The target is a Type I restriction enzyme R protein N-terminal domain-containing protein from Desulfobacterales.

Target sequence: MADEHHYVFGETEDFLTGEVLTDTHDERYRQKIARILVEEKGYAKEDVRPRLDLMAQAGENRRQLMVDFAVSVDGKTAMIIRYAPGSLITRHRPCIAAARLLEPYQVPFVVVTNGEDAQVLDVKTGKVIAEGLDSIPDKAALEELAGDAAFDPIDDKRREMESRIIYTYEAVGACNCDIC

Starting nanobody, numbered sequentially rather than by an antibody scheme: QVQLVESGGGLVQPGGSLRLSCAASGSTLKVFFSGWYRQAPGKQRELVAHIVDDDFINYADSVKGRFTISRDNAKNTVYLQMNSLKPEDTAVYYCNEFRYDDDDDDDYDEEFEDSWGQGTQVTVSS

All structures and effects on binding described here are computed from a model's assessment of the interface, and none is measured.

The first design carries D109E+D114N in the binder's CDR3. D109 grazes target R158, while D114 lies against target M161 and forms a salt bridge with R164. With these substitutions, predicted affinity falls. No reliable pose emerges, but asparagine lacks the charge for that bridge, which may contribute.

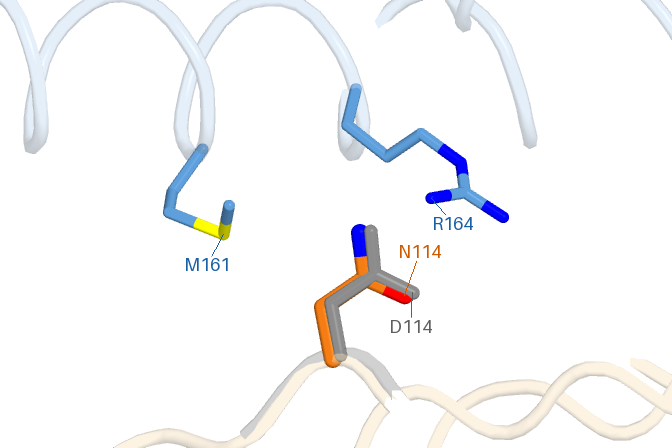
D114N overlaid on the earlier pose near target M161 and R164, with the old side chain gray, the new one orange and target residues blue. Throughout, dashed lines are the polar contacts of just the one model drawn; the description keeps to bonds found in a majority of the models.

F32V+E110S replaces a CDR1 ring resting on target I165 and Y169, and a CDR3 glutamate that bridges target R93, R100 and R158 but sits near the like-charged E162. This variant is expected to lose affinity. Its placement is uncertain, and either the smaller side chain or the missing charge could be responsible.

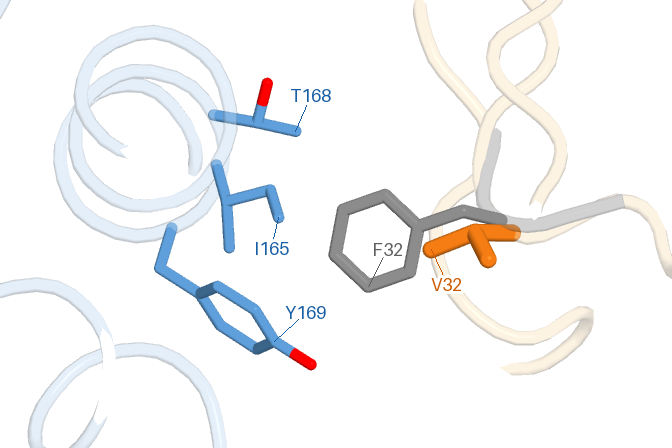
F32V overlaid on the earlier pose near target I165, T168 and Y169.

In N58V+F98I, the original CDR2 asparagine touches target V172, and the CDR3 phenylalanine covers target M161 and I165. The pair is roughly affinity-neutral in the model and is not kept. The pose shifts, with V58 meeting target T168 and A171 and I98 retaining I165. Binder H50 and D53 gain hydrogen bonds to target T168 and Y169, respectively, perhaps offsetting what is lost.

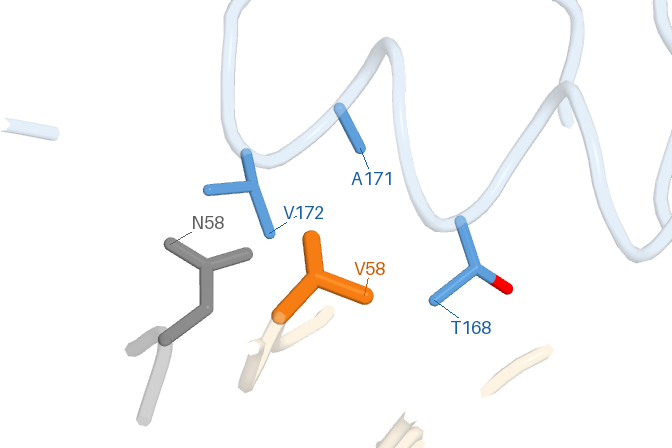
N58V beside target T168, A171 and V172.

F33Y+F112Y adds hydroxyls to two binder rings, F33 against target R164 and T168, and F112 against target R158 and M161. The change hurts predicted binding. One hydroxyl may be awkward to accommodate, though without a dependable structure neither can be blamed.

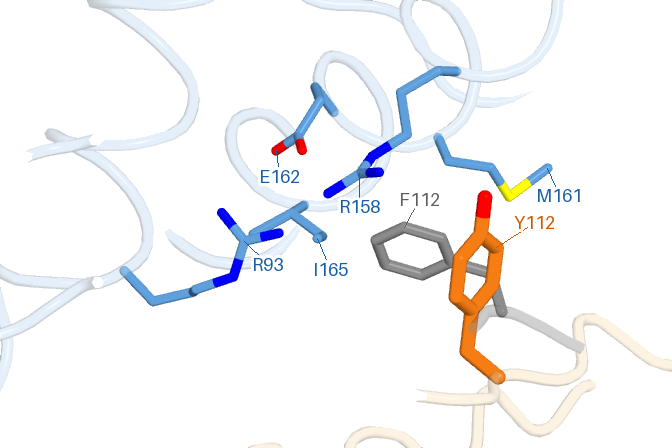
F112Y overlaid on the earlier pose near target R158, M161 and I165.

F32I+V52Y+Y100Q alters all three binding loops. Binder F32 contacts target I165 and Y169, V52 sits on target T168 and V172, and Y100 brushes target R93. Together the substitutions reduce computed binding. The complex is poorly defined, though crowding by the much larger tyrosine at 52 is plausible.

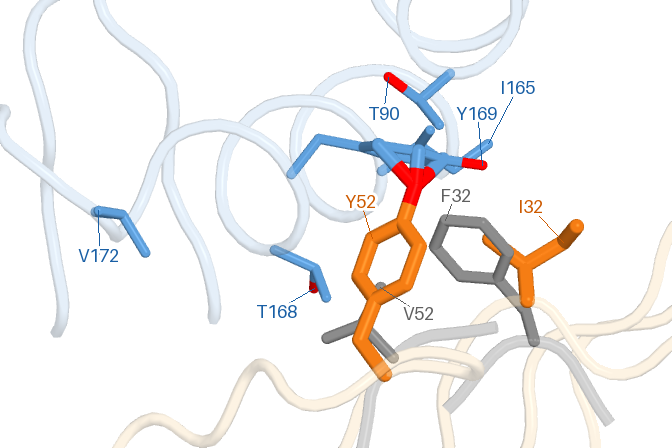
V52Y and F32I near target I165, T168, Y169 and V172.

F98E+Y108L changes the binder ring on target M161 and I165, along with a tyrosine that skims target R100, V123, K124 and R158. According to the model, binding decreases. No firm pose is found, but a carboxylate probably suits the nonpolar methionine and isoleucine poorly.

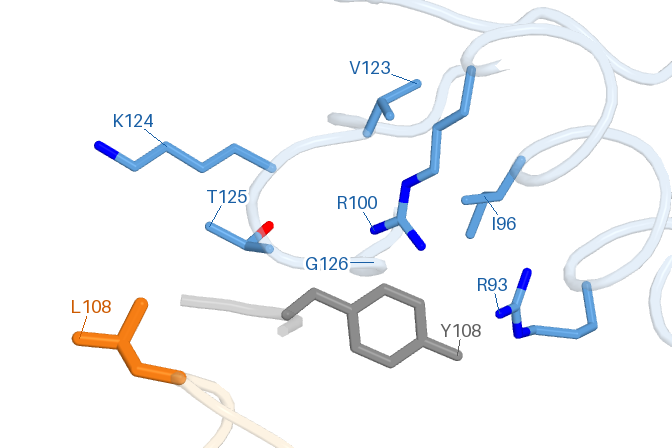
Y108L overlaid on the earlier pose near target R100, V123 and K124.

F56V+Y108W shrinks a CDR2 side chain lying on target T90 and V172 and enlarges the loosely engaged binder Y108. Predicted affinity rises, and this design becomes the running best. In a shifted pose, V56 contacts target T168, Y169 and V172, while W108 settles on target R93, T125 and G126. Binder F32 also reaches target R93, and binder D105 bridges to target K127. Better seating of both loops may explain the gain, which belongs to the pair.

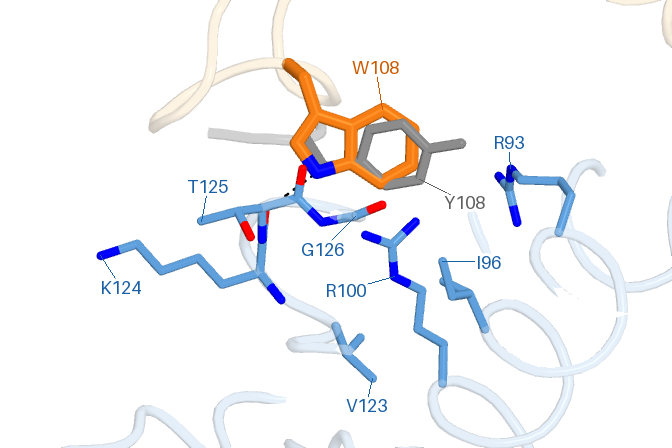
Y108W beside target R93, T125 and G126.

W108L+D109E removes the binder's tryptophan from target R93, T125 and G126, and lengthens an aspartate that now bridges target R100 and R158. The variant is expected to bind less tightly than the running best. Its geometry is unresolved. Leucine at 108 and glutamate at 109 have each appeared in a weaker design already, so the ring, the shorter acid or both may matter.

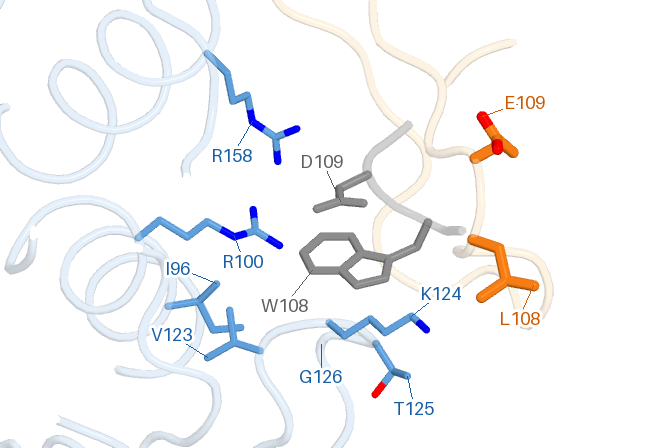
W108L and D109E overlaid on the earlier pose near target R100, T125 and R158.

N96R+F112I+D114R replaces the binder's hydrogen bond to target R164 from N96, its contact with R158 from F112, and the D114 contacts with M161 and R164. The combination is strongly affinity-reducing in the model. No credible pose remains, and two new arginines would probably repel target R164.

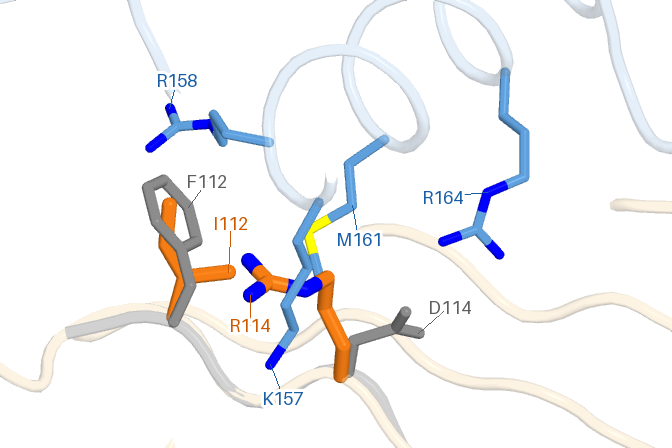
F112I and D114R overlaid on the earlier pose near target R158, M161 and R164.

W108Y+F112Y exchanges the binder rings on target R93, T125 and G126 and on target R158. The change helps predicted binding and gives a new running best. The restored Y108 contacts target R93, I96 and T125 and forms a backbone-to-backbone hydrogen bond with K124. Y112 stays on R158, although binder H50 loses target T168. Tyrosine may fit better at 108 now that V56 is present. Its acceptance at 112 suggests that the earlier F33Y+F112Y loss arose from F33Y or from the different pose.

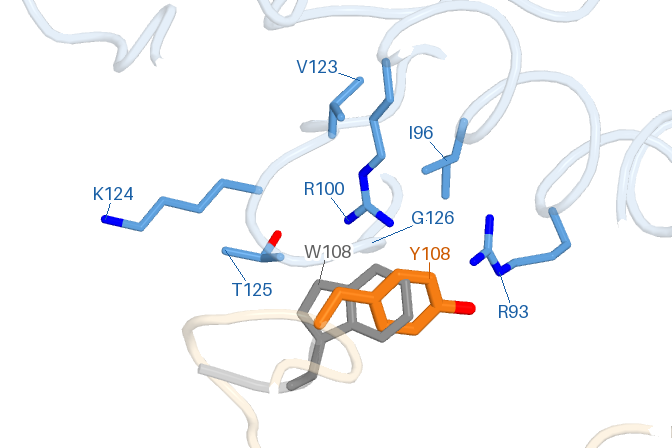
W108Y beside target R93, I96, K124 and T125.

F33H+I57L+Y112R affects binder F33, now on target R164 and I165, I57, which scarcely reaches target V172, and Y112 on target R158. These substitutions sharply reduce computed binding. The model cannot place the binder reliably. Arginine facing R158 is a likely liability, and histidine offers less nonpolar surface than phenylalanine.

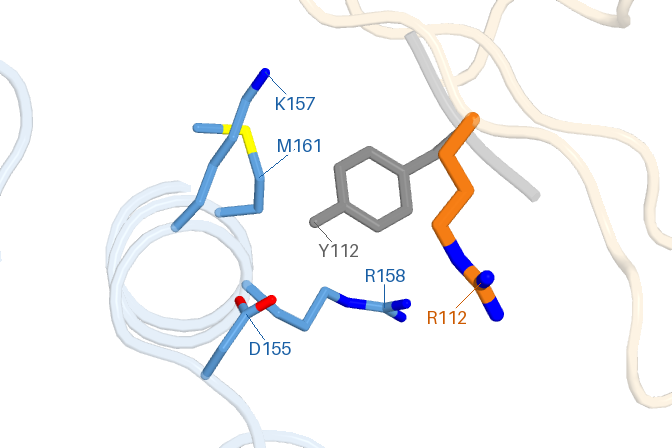
Y112R overlaid on the earlier pose near target K157, R158 and M161.

N96L+Y112T substitutes the binder amide that hydrogen-bonds to target R164 and the ring against target R158. According to the model, binding decreases greatly. There is no trustworthy structure, but leucine cannot make that side-chain bond, and threonine would probably cover little of R158.

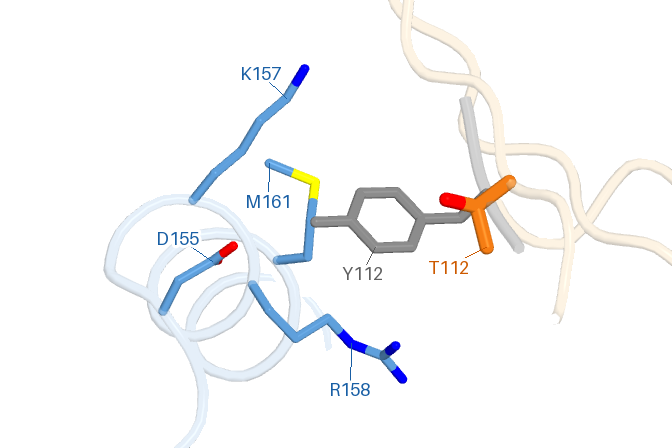
Y112T overlaid on the earlier pose near target R158 and M161.

In D105L+Y108R, the binder's aspartate only grazes target T125 and K127, whereas its tyrosine engages target R93, I96, K124 and T125. Predicted affinity falls steeply. The pose is indeterminate, though removing an acid and adding a base seems unsuited to a surface rich in arginine and lysine.

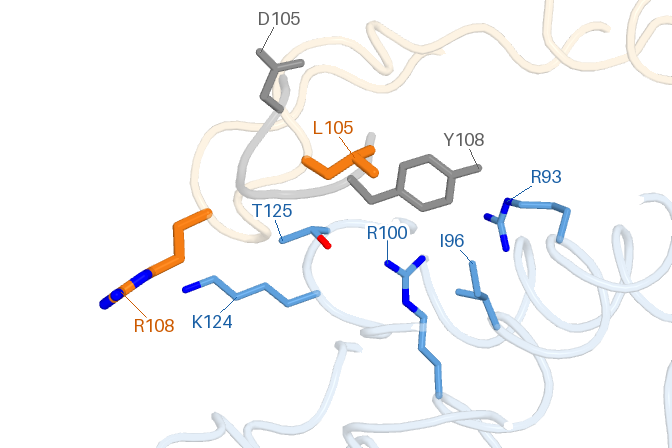
Y108R and D105L overlaid on the earlier pose near target R93, K124 and T125.

F32R+V52A+F98I replaces binder F32 on target R93 and I165, V52 on target T168 and Y169, and F98 on target M161. The variant is expected to gain substantial affinity and becomes the running best. R32 makes no stable contact, A52 just reaches Y169, and I98 spans M161 and I165. Elsewhere, binder F33 gains target Y169, Y37 gains R164, and H50 recovers T168. Less bulk may let these neighbors settle against the target helix. No single substitution can take the credit, particularly as F98I earlier formed part of a neutral pair.

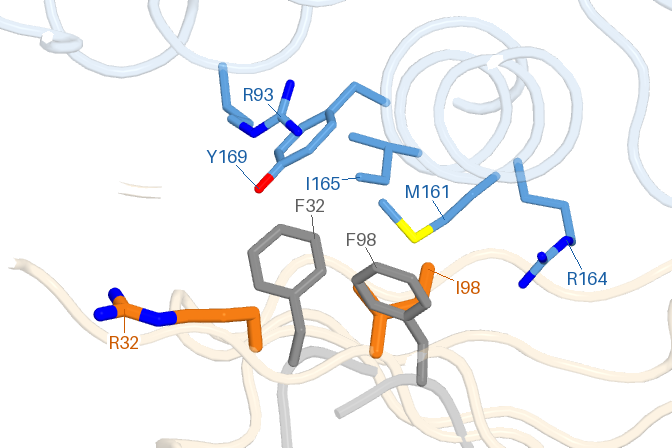
F98I and F32R with target R93, M161, I165 and Y169.

D102E+E110G concerns two binder acids, D102 without a lasting target contact and E110 now only brushing target R158. The change hurts predicted binding. Neither new residue holds a contact. Binder Y108 trades target T125 and G126 for Q106 and I154, binder D109 loses its bridge to target R93, and binder Y37 picks up target G59. The effect seems indirect, perhaps because glycine loosens CDR3.

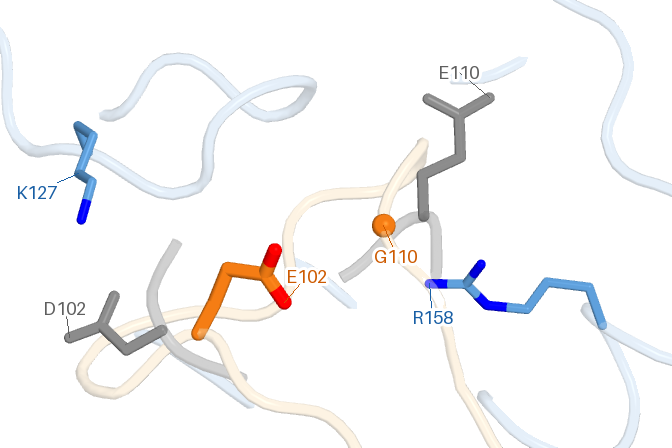
E110G and D102E with target K127 and R158.

D106W+D114W replaces binder D106, at the fringe of target K124 and T125, and D114, which touches target M161 and bridges R164 close to the like-charged E160. The pair greatly reduces computed binding. The binder adopts a different pose, with W106 on target R93 and W114 against target A58 and R164 and hydrogen-bonded to T168. These contacts apparently fail to compensate for the lost salt bridge and original fit.

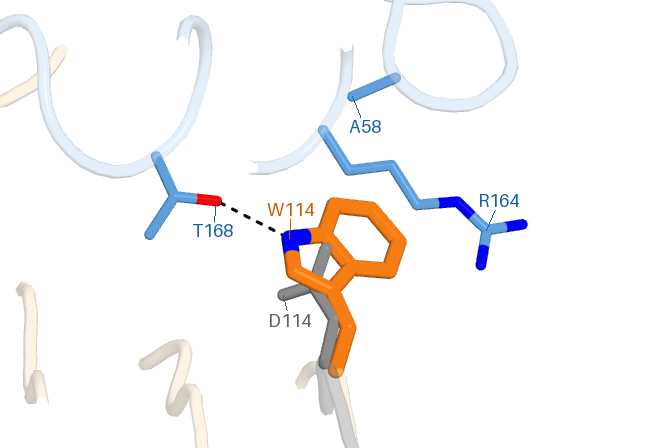
D114W near target A58, R164 and T168, with the old binder overlaid on the new pose.

The best design overall carries F32R+V52A+F56V+F98I+F112Y, with position 108 back to tyrosine. Its interface is modelled with confidence, and its predicted binding is far better than that of the starting nanobody.

Final sequence: QVQLVESGGGLVQPGGSLRLSCAASGSTLKVRFSGWYRQAPGKQRELVAHIADDDVINYADSVKGRFTISRDNAKNTVYLQMNSLKPEDTAVYYCNEIRYDDDDDDDYDEEYEDSWGQGTQVTVSS

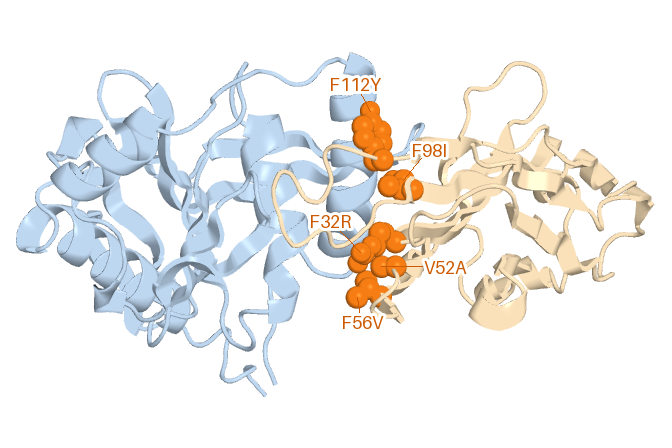
The final complex, with the target pale blue, the binder pale orange and side chains that differ from the start as orange spheres.

Against this target, the predictions favor acids and aromatic rings facing the basic residues. Binder D109 bridges target R93, R100 and R158, while D114 and N96 hold target R164, and binder D107 pairs with target K124. An aromatic side chain is favored at binder 108, beside target K124 to G126, and at 112, against target R158 and M161.

Along the target helix, the predictions favor nonpolar F33 and I98 over M161, I165 and Y169, with small side chains at binder 52 and 56. Binder H50, D54 and N58 supply hydrogen bonds around target Y167 to Y169, and framework Y37, Q44, R45 and L47 engage the target stretch from A58 to N61.

The predictions disfavor arginine at binder 96, 108, 112 or 114, an acid at 98, loss of the rings at 108 or 112, and replacement of D109, E110 or D114. Because every substitution was made in combination, these preferences remain inferences about individual positions.